User: The target is an NAD(P)-binding domain-containing protein from Sordariomycetes.

Target sequence: MSTVLVAGGTGSIGRAIVEALVEQGKFKVTVLGRKSNAELEERLGARVIATDYGTVDGLVSILEENKVDTVISALGGLAPPDAEKALIHAAEASSVTRRFIPSVFGVKYRPEYA

Starting antibody Fv: VH: QVQLQQSGPGLVKPSGTLSLTCAVSGASISRGGLWSWVRQSPGRGLEWIGGINKDGETYYSPSLKSRVTMSVDQPKNQFSLHLTSVTAADTAVYYCARTNTIGIYWGQGTLVTVSS VL: DIQLTQSPSSLSVSVGDRVTITCRASQAIGKDLAWYQQKPGKAPKLLLYAASTLHSGVPSRFSGSGSGTDFTLTISSLQPEDFATYYCQHNDLPLFFGGGTKVEIK

Modelled complex:
Amino acid sequence: MSTVLVAGGTGSIGRAIVEALVEQGKFKVTVLGRKSNAELEERLGARVIATDYGTVDGLVSILEENKVDTVISALGGLAPPDAEKALIHAAEASSVTRRFIPSVFGVKYRPEYA
Amino acid sequence: QVQLQQSGPGLVKPSGTLSLTCAVSGASISRGGLWSWVRQSPGRGLEWIGGINKDGETYYSPSLKSRVTMSVDQPKNQFSLHLTSVTAADTAVYYCARTNTIGIYWGQGTLVTVSS
Amino acid sequence: DIQLTQSPSSLSVSVGDRVTITCRASQAIGKDLAWYQQKPGKAPKLLLYAASTLHSGVPSRFSGSGSGTDFTLTISSLQPEDFATYYCQHNDLPLFFGGGTKVEIK
């Protein structure tokens, strides 16, 4: 199963992306957020990894340990400064990550969140 | 509060086809990820048979894939299993289940016996 | 194919005992391992996922550990409702199960 990571996946837009991927039943979905617990993960149908986006190396470790093929950014204005830049650098450095999709406004798959 | 209710014959003749249907209530089948069948027998334990998503894409156990087909009926909120060319070794409790990246959420199961 | 070997196949224990069950994978599976509890005549129920995360509503006396090939389920103080069979499961397609560990009253 392909592994897709959604950064900011617990926010309103990110959650819609996560839910759409989970509904397809063919992806392992991992979410980056501020906190994690079993109730949240089971509601989403996806693993949630807490991060502060503090270092590129820390993000590379998350991507490689979880075998993340594709990163989707749903980071918004409440994300830490430079979080998306750090995530792009981490996706570039990761030995397993092959695709980075910037925020939902840059992605053409708009299933109208159906 | 998703509920899974199985139906189908509990007795199947050797060389026949085992056919089961699982009705889903409390949620739409389109929201569940992968809808699976798992069987359990005293001799083989638990064995995943396969799964199907809302779009009809199937994933089958390598050991069973030559005999297995599955289907999904979104309007009826149901999914089905067909296992062909059955023998006594296919006697088991069959479970339908919802599967996602967290785990397996099981129905109650039903015994299917393959016997003359 | 992944093979999961559980040990022991059965245990005779008393209420209050600490119970440890192991599951060994034939190759590294990261943390893609779940644990299920099954009582006679009932379907399995999810206890833990991702090796160590408790399913919502599962008592804290249950815990899991491990990564790679070696995994452990622990019950810190066995309760009467914990007599059951426990299964580990590799939670990636195709799905594979361990052979089970039956926990019985002594």
């Amino acid at each position: 199963m392909s592994t897709v990571l959604v950064a900011g996946g617990t926010g309103s837009i990110g959650r819609a992306i996560v839910e759409a991927l989970v509904e397809q039943g063919k992806f392992k979905v991992t979410v980056l957020g501020r906190k994690s617990n079993a109730e949240l993960e089971e509601r989403l149908g996806a693993r949630v990894i807490a991060t502060d986006y503090g270092t590129v190396d820390g993000l590379v470790s998350i991507l490689e340990e979880n075998k993340v093929d594709t990163v989707i950014s749903a980071l918004g204005g409440l994300a830490p400064p430079d979080a998306e830049k750090a995530l792009i650098h981490a996706a570039e450095a990761s030995s397993v990550t092959r695709r980075f999709i910037p925020s939902v406004f840059g992605v053409k798959y708009r299933p109208e969140y159906a | 509060q998703v509920q899974l209710q199985q139906s189908g014959p509990g007795l199947v003749k050797p060389s026949g086809t085992l056919s089961l249907t699982c009705a889903v209530s409390g949620a739409s089948i389109s929201r569940g990820g992968l809808w699976s069948w798992v069987r359990q027998s005293p001799g083989r334990g638990l064995e995943w048979i396969g799964g199907i998503n809302k779009d009809g894409e199937t994933y089958y156990s390598p050991s069973l894939k030559s005999r297995v087909t599955m289907s999904v009926d979104q309007p009826k909120n149901q999914f089905s299993l067909h296992l062909t060319s059955v023998t006594a070794a296919d006697t088991a409790v069959y479970y339908c289940a919802r599967t996602n990246t967290i785990g397996i959420y099981w129905g109650q199961g039903t015994l299917v016996t393959v016997s003359s | 194919d992944i093979q999961l070997t559980q040990s022991p196949s059965s245990l005779s224990v008393s209420v209050g005992d600490r119970v440890t069950i192991t599951c060994r994978a034939s190759q590294a599976i990261g943390k893609d391992l779940a644990w299920y509890q099954q009582k006679p005549g009932k379907a399995p129920k999810l206890l833990l996922y991702a090796a160590s995360t408790l399913h919502s509503g599962v008592p804290s006396r249950f815990s899991g550990s491990g990564s790679g090939t070696d995994f452990t389920l622990t019950i810190s103080s066995l309760q009467p409702e914990d007599f059951a069979t426990y299964y580990c499961q590799h939670n990636d397609l195709p799905l594979f199960f361990g052979g089970g560990t039956k926990v019985e009253i002594k």

Reply: All structures and binding effects described here are computed, not measured.

User: Numbering sequentially along the heavy (HC) and light (LC) chains, the first trial is HC Y59→L. This CDR-H2 tyrosine grazes target K26. What happens?

Reply: Computed binding goes down. Leucine makes no steady target contact, so the tyrosine's reach or hydroxyl probably helps. The starting design remains the parent, the best so far.

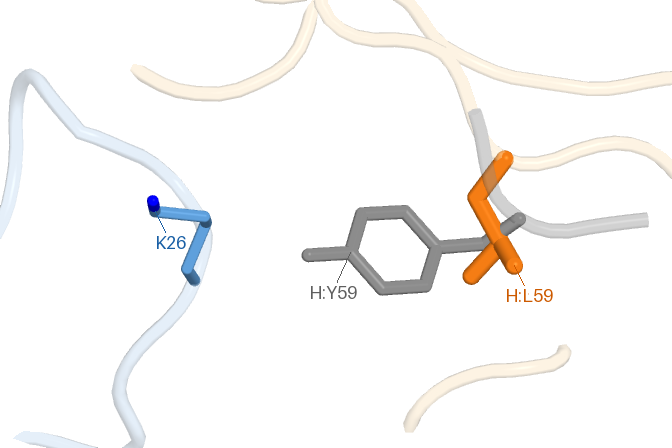
HC Y59→L near target K26, with the old side chain gray, the new one orange and target residues blue. These views use one predicted model apiece and draw its polar contacts as dashes; the description keeps to bonds found in a majority of the models.

User: HC N53, in CDR-H2, hydrogen-bonds to the backbone of target Q24. What about N53→Y?

Reply: The variant is a far poorer predicted binder, with no reliable placement on the target. A bulky ring may not fit where the small amide meets the backbone.

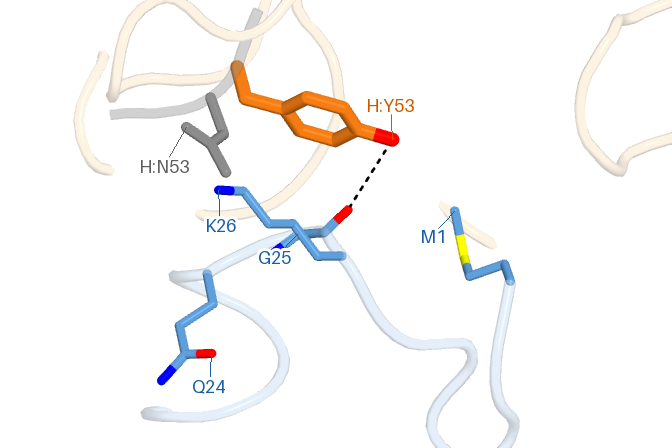
HC N53→Y with target M1, Q24, G25 and K26.

User: Next is HC G33→S/T101→K. G33, in CDR-H1, brushes target V22, E23 and G25. T101, in CDR-H3, rests against target K28 and hydrogen-bonds to the G45 backbone.

Reply: Predicted affinity is much lower, and the binding geometry is uncertain. Lysine might be repelled by target K28, but the two swaps' effects cannot be separated.

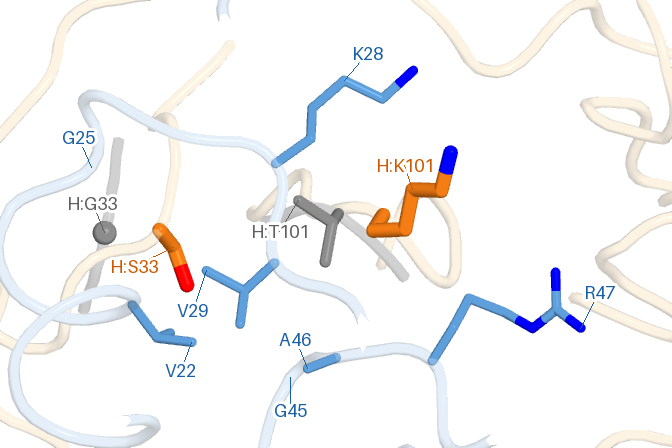
HC G33→S/T101→K with target V22, G25, K28, V29 and G45 to R47.

User: And HC T101→I alone, at that same contact with target K28 and G45?

Reply: Computed binding falls sharply, leaving no dependable pose. Isoleucine keeps threonine's branching but lacks its hydroxyl, which suggests the hydrogen bond matters.

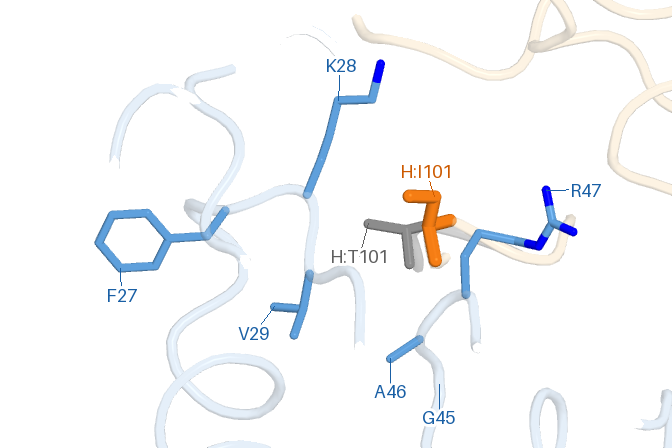
HC T101→I with target F27 to V29 and G45 to R47.

User: How does HC T101→Y fare there?

Reply: It is a much poorer predicted binder, and its position is unresolved. Tyrosine has a hydroxyl, but probably holds it too far out, on too large a ring.

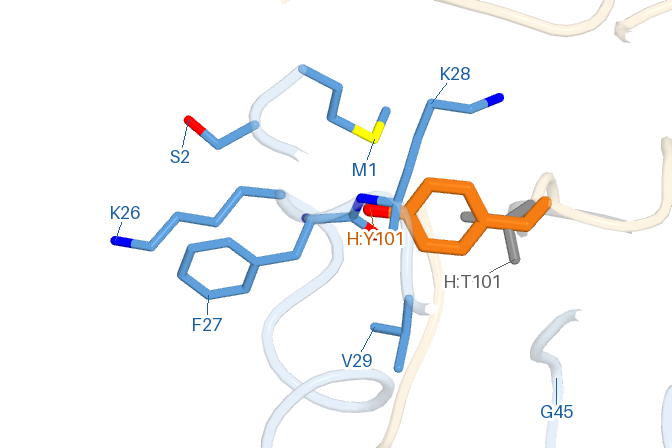
HC T101→Y, laid onto the parent's pose, with target M1, S2, F27, K28 and G45 among the residues drawn.

User: LC Y49, a framework residue, lies against target A38, E41, E42 and R47 and hydrogen-bonds to E41. What does Y49→V do?

Reply: Predicted affinity is far lower, and no convincing complex emerges. Valine likely cannot replace either the ring's broad surface or its hydrogen bond.

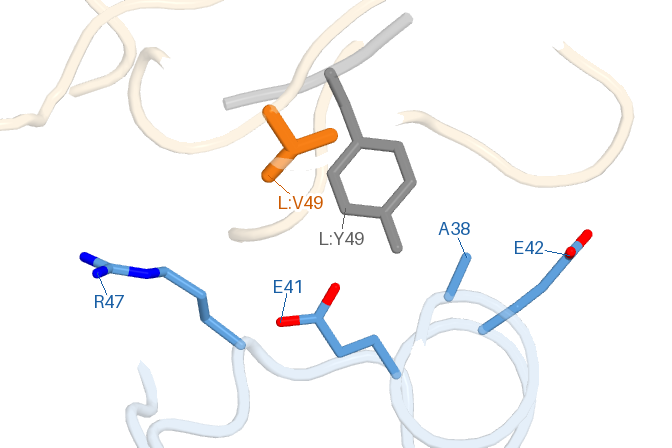
LC Y49→V with target A38, E41, E42 and R47.

User: What about HC S30→R, in CDR-H1, where serine just skims target E23?

Reply: Computed binding is about the same. Arginine also only skims E23, forming no salt bridge despite the opposite charge. The parent stays.

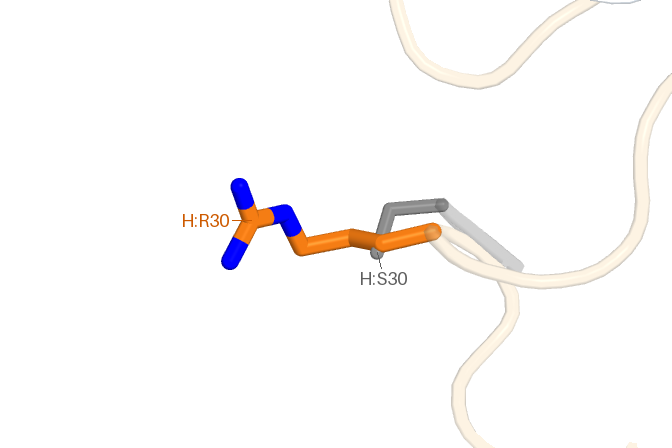
HC S30→R, with no target residue close enough to draw.

User: Now HC N53→K, back at the hydrogen bond to the target's Q24 backbone?

Reply: This is a far poorer predicted binder, without a trustworthy pose. Lysine can donate hydrogen bonds, but like tyrosine it may be too long here.

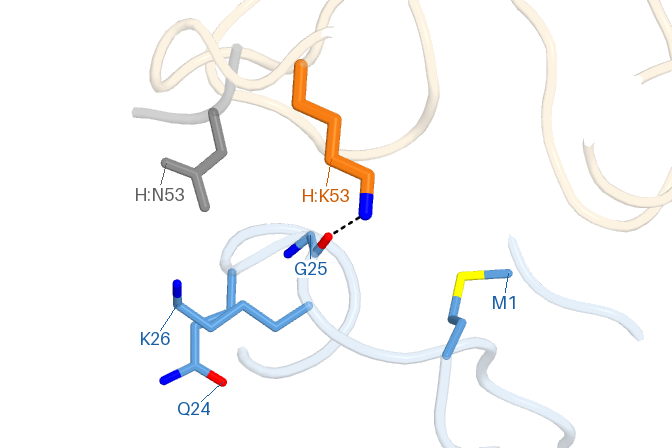
HC N53→K with target M1, Q24, G25 and K26.

User: Next comes HC R31→K/T101→N. R31, in CDR-H1, presses against target E23 and forms a salt bridge with it, while T101 meets target K28 and G45.

Reply: Predicted affinity is higher, and this becomes the parent. HC K31 keeps the E23 contacts. HC N101 still lies against target K28 and hydrogen-bonds to the backbones of F27, V29 and G45, with a main-chain bond to G45 too. HC I102 gains contact with target E42. A compact amide that both donates and accepts hydrogen bonds plausibly suits this exposed backbone, though neither swap is tested alone.

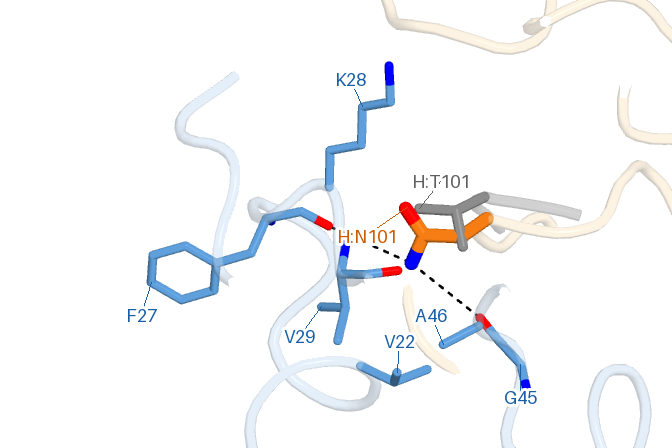
HC T101→N with target V22, F27 to V29, G45 and A46.

User: LC L54, in CDR-L2, lightly touches target A38 and E42. Does L54→T matter?

Reply: Computed binding hardly moves, so the parent stands. Threonine only brushes A38, suggesting a peripheral position.

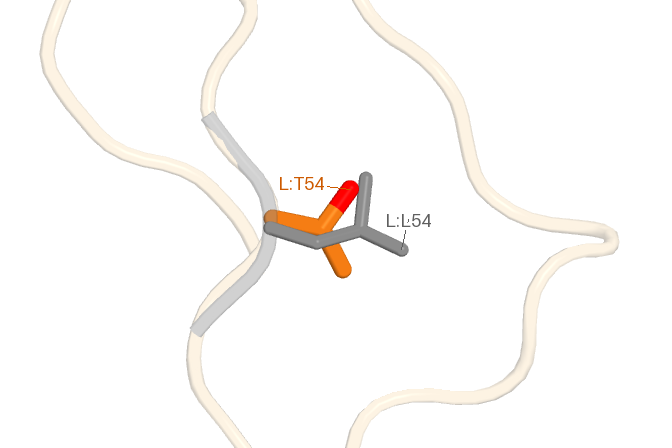
LC L54→T, with no target residue near enough to draw.

User: Its neighbor LC H55 contacts target E42 and hydrogen-bonds to it. What about H55→R?

Reply: The result is a better predicted binder and the new parent. Arginine lies against E42 and forms a salt bridge, and HC Y105 gains a hydrogen bond to the same glutamate. LC Y49 loses its packing there, and LC S56 a hydrogen bond. A full positive charge probably suits this acidic helix better than a mostly neutral histidine.

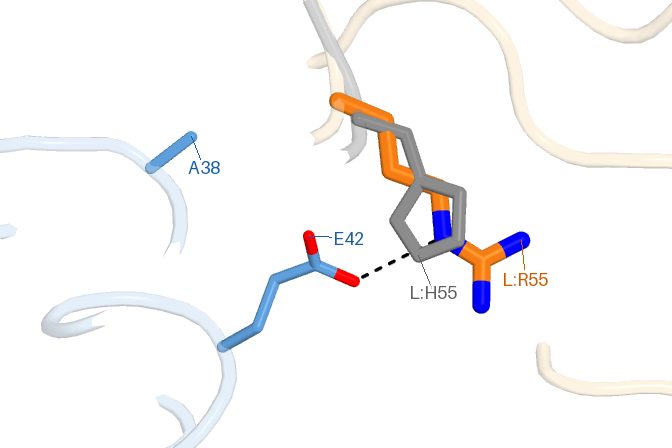
LC H55→R with target A38 and E42.

User: LC D32, in CDR-L1, forms a salt bridge with target K28. What follows from D32→S?

Reply: Predicted affinity is essentially unchanged. Serine hydrogen-bonds to K28, while LC D92 picks up contact and a salt bridge with it, which may compensate. The parent keeps D32.

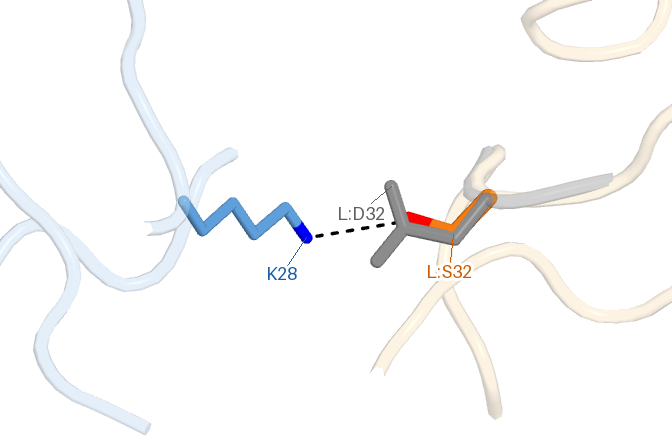
LC D32→S with target K28.

User: And LC A28→P, in CDR-L1, where alanine grazes target K67?

Reply: Computed binding stays roughly level, and the swap is not kept. Proline grazes K67 too, so this position seems to contribute little.

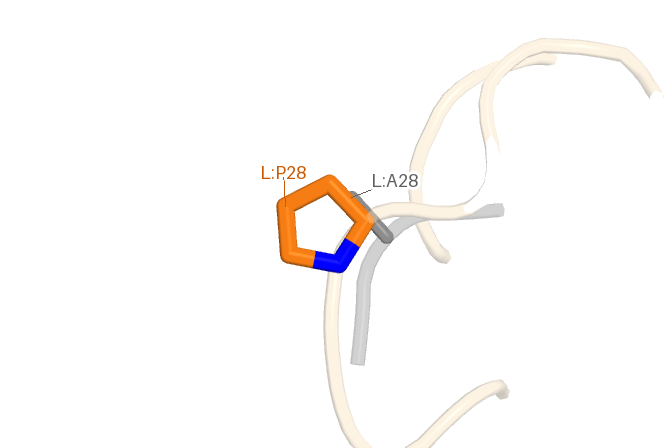
LC A28→P, with no target residue close enough to show.

User: What about HC L34→V/D55→I? L34, in CDR-H1, brushes target G25, and D55, in CDR-H2, brushes target Q24.

Reply: It is about as good a predicted binder as the parent, which stays. HC V34 and N53 settle against target G25, and HC Y59 contacts target M1 and hydrogen-bonds to the G25 backbone. However, HC I55 has no stable contact, HC K54 leaves target E23, and HC N101 loses its bond to target F27. Gains and losses may cancel.

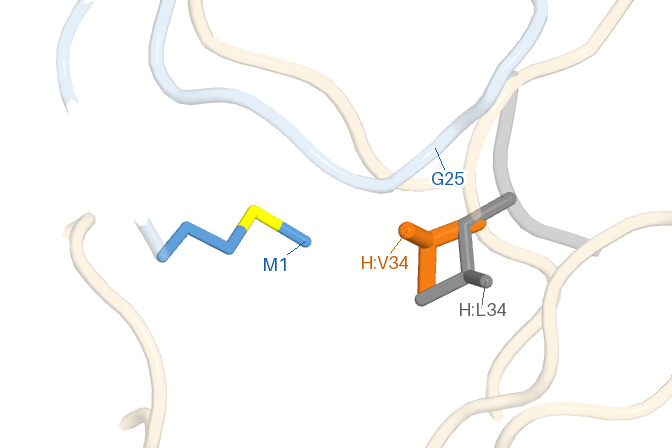
HC L34→V with target M1 and G25.

User: Now HC G33→M, replacing the glycine that skims target V22, E23 and G25?

Reply: Computed binding goes up, making this the parent. Methionine nestles against target M1 and V22. HC L34 also reaches M1, and HC N53 adds packing and a backbone hydrogen bond at target G25. HC N101 gives up its contacts with target F27 and K28, and LC A50 leaves target R47. The flexible, nonpolar side chain likely fills space that glycine leaves empty.

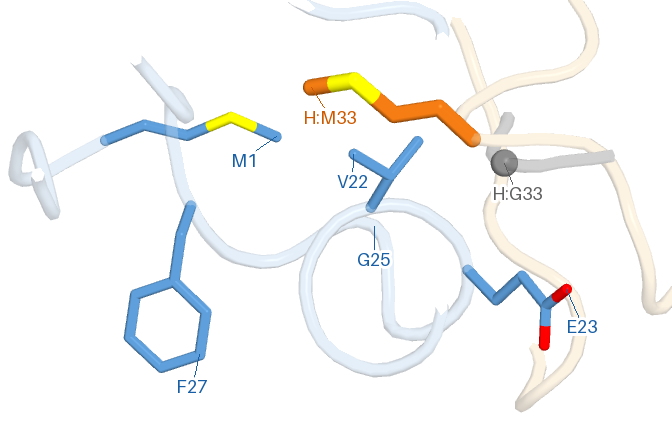
HC G33→M with target M1, V22, E23, G25 and F27.

User: What does HC M33→V do, at that contact with target M1 and V22?

Reply: Predicted affinity is much lower. Valine only grazes target E23. HC K31 loses its salt bridge, HC L34 its contact with target M1, and HC Y59 its bond to target G25. HC G32 gains a main-chain bond to target E23, and LC A50 and S56 regain contacts with target R47 and E42, but these apparently fall short. Being nonpolar seems insufficient: valine is probably too short, and its branching may disturb the loop.

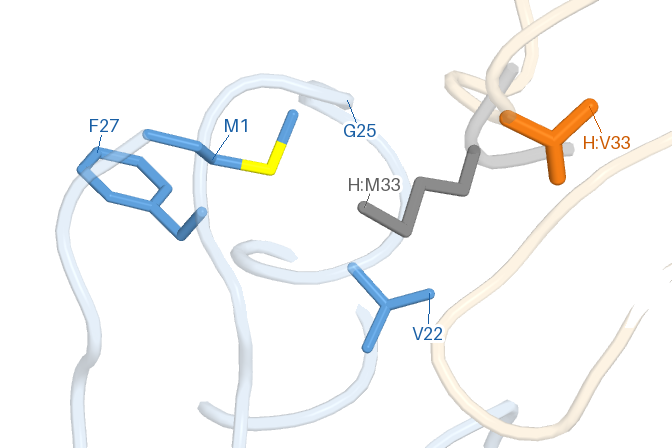
HC M33→V with target M1, V22, G25 and F27.

User: Which design is best overall?

Reply: The one carrying HC R31→K/G33→M/T101→N and LC H55→R. It is a far better predicted binder than the start, with a confidently modelled interface.

Final sequence: VH: QVQLQQSGPGLVKPSGTLSLTCAVSGASISKGMLWSWVRQSPGRGLEWIGGINKDGETYYSPSLKSRVTMSVDQPKNQFSLHLTSVTAADTAVYYCARTNNIGIYWGQGTLVTVSS VL: DIQLTQSPSSLSVSVGDRVTITCRASQAIGKDLAWYQQKPGKAPKLLLYAASTLRSGVPSRFSGSGSGTDFTLTISSLQPEDFATYYCQHNDLPLFFGGGTKVEIK

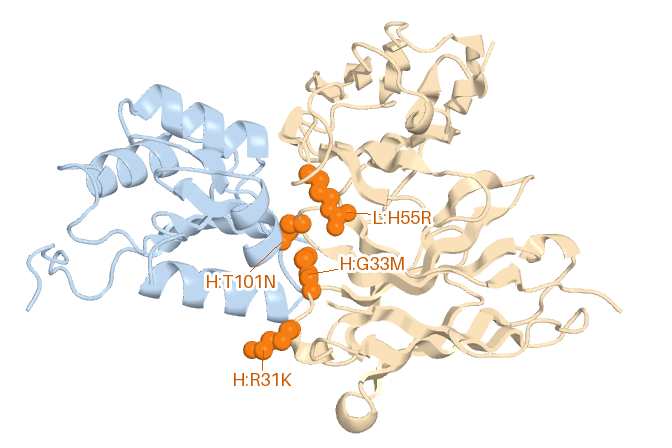
The final complex, with the target pale blue, the binder pale orange and side chains that differ from the start as orange spheres.

User: What does this target want from a binder?

Reply: The predictions favor compact polar side chains against its exposed backbone: asparagine at HC 53 for target Q24 and G25, and at HC 101 for target V29 and G45. They favor a long, flexible nonpolar residue at HC 33 for target M1 and V22, and tyrosines at LC 49 for target A38 and E41 and at HC 59 for target M1 and G25. HC I102 adds packing around target E41 to A46.

Opposite charges complete the modelled interface. HC K31 pairs with target E23, LC R55 with target E42, HC E57 with target K26, and LC D32 and D92 with target K28, though serine is tolerated at LC 32.

The predictions argue against tyrosine or lysine at HC 53, isoleucine or tyrosine at HC 101, valine at HC 33 or LC 49, and leucine at HC 59. The swaps at the fringe, HC 30, LC 28 and LC 54, make little computed difference.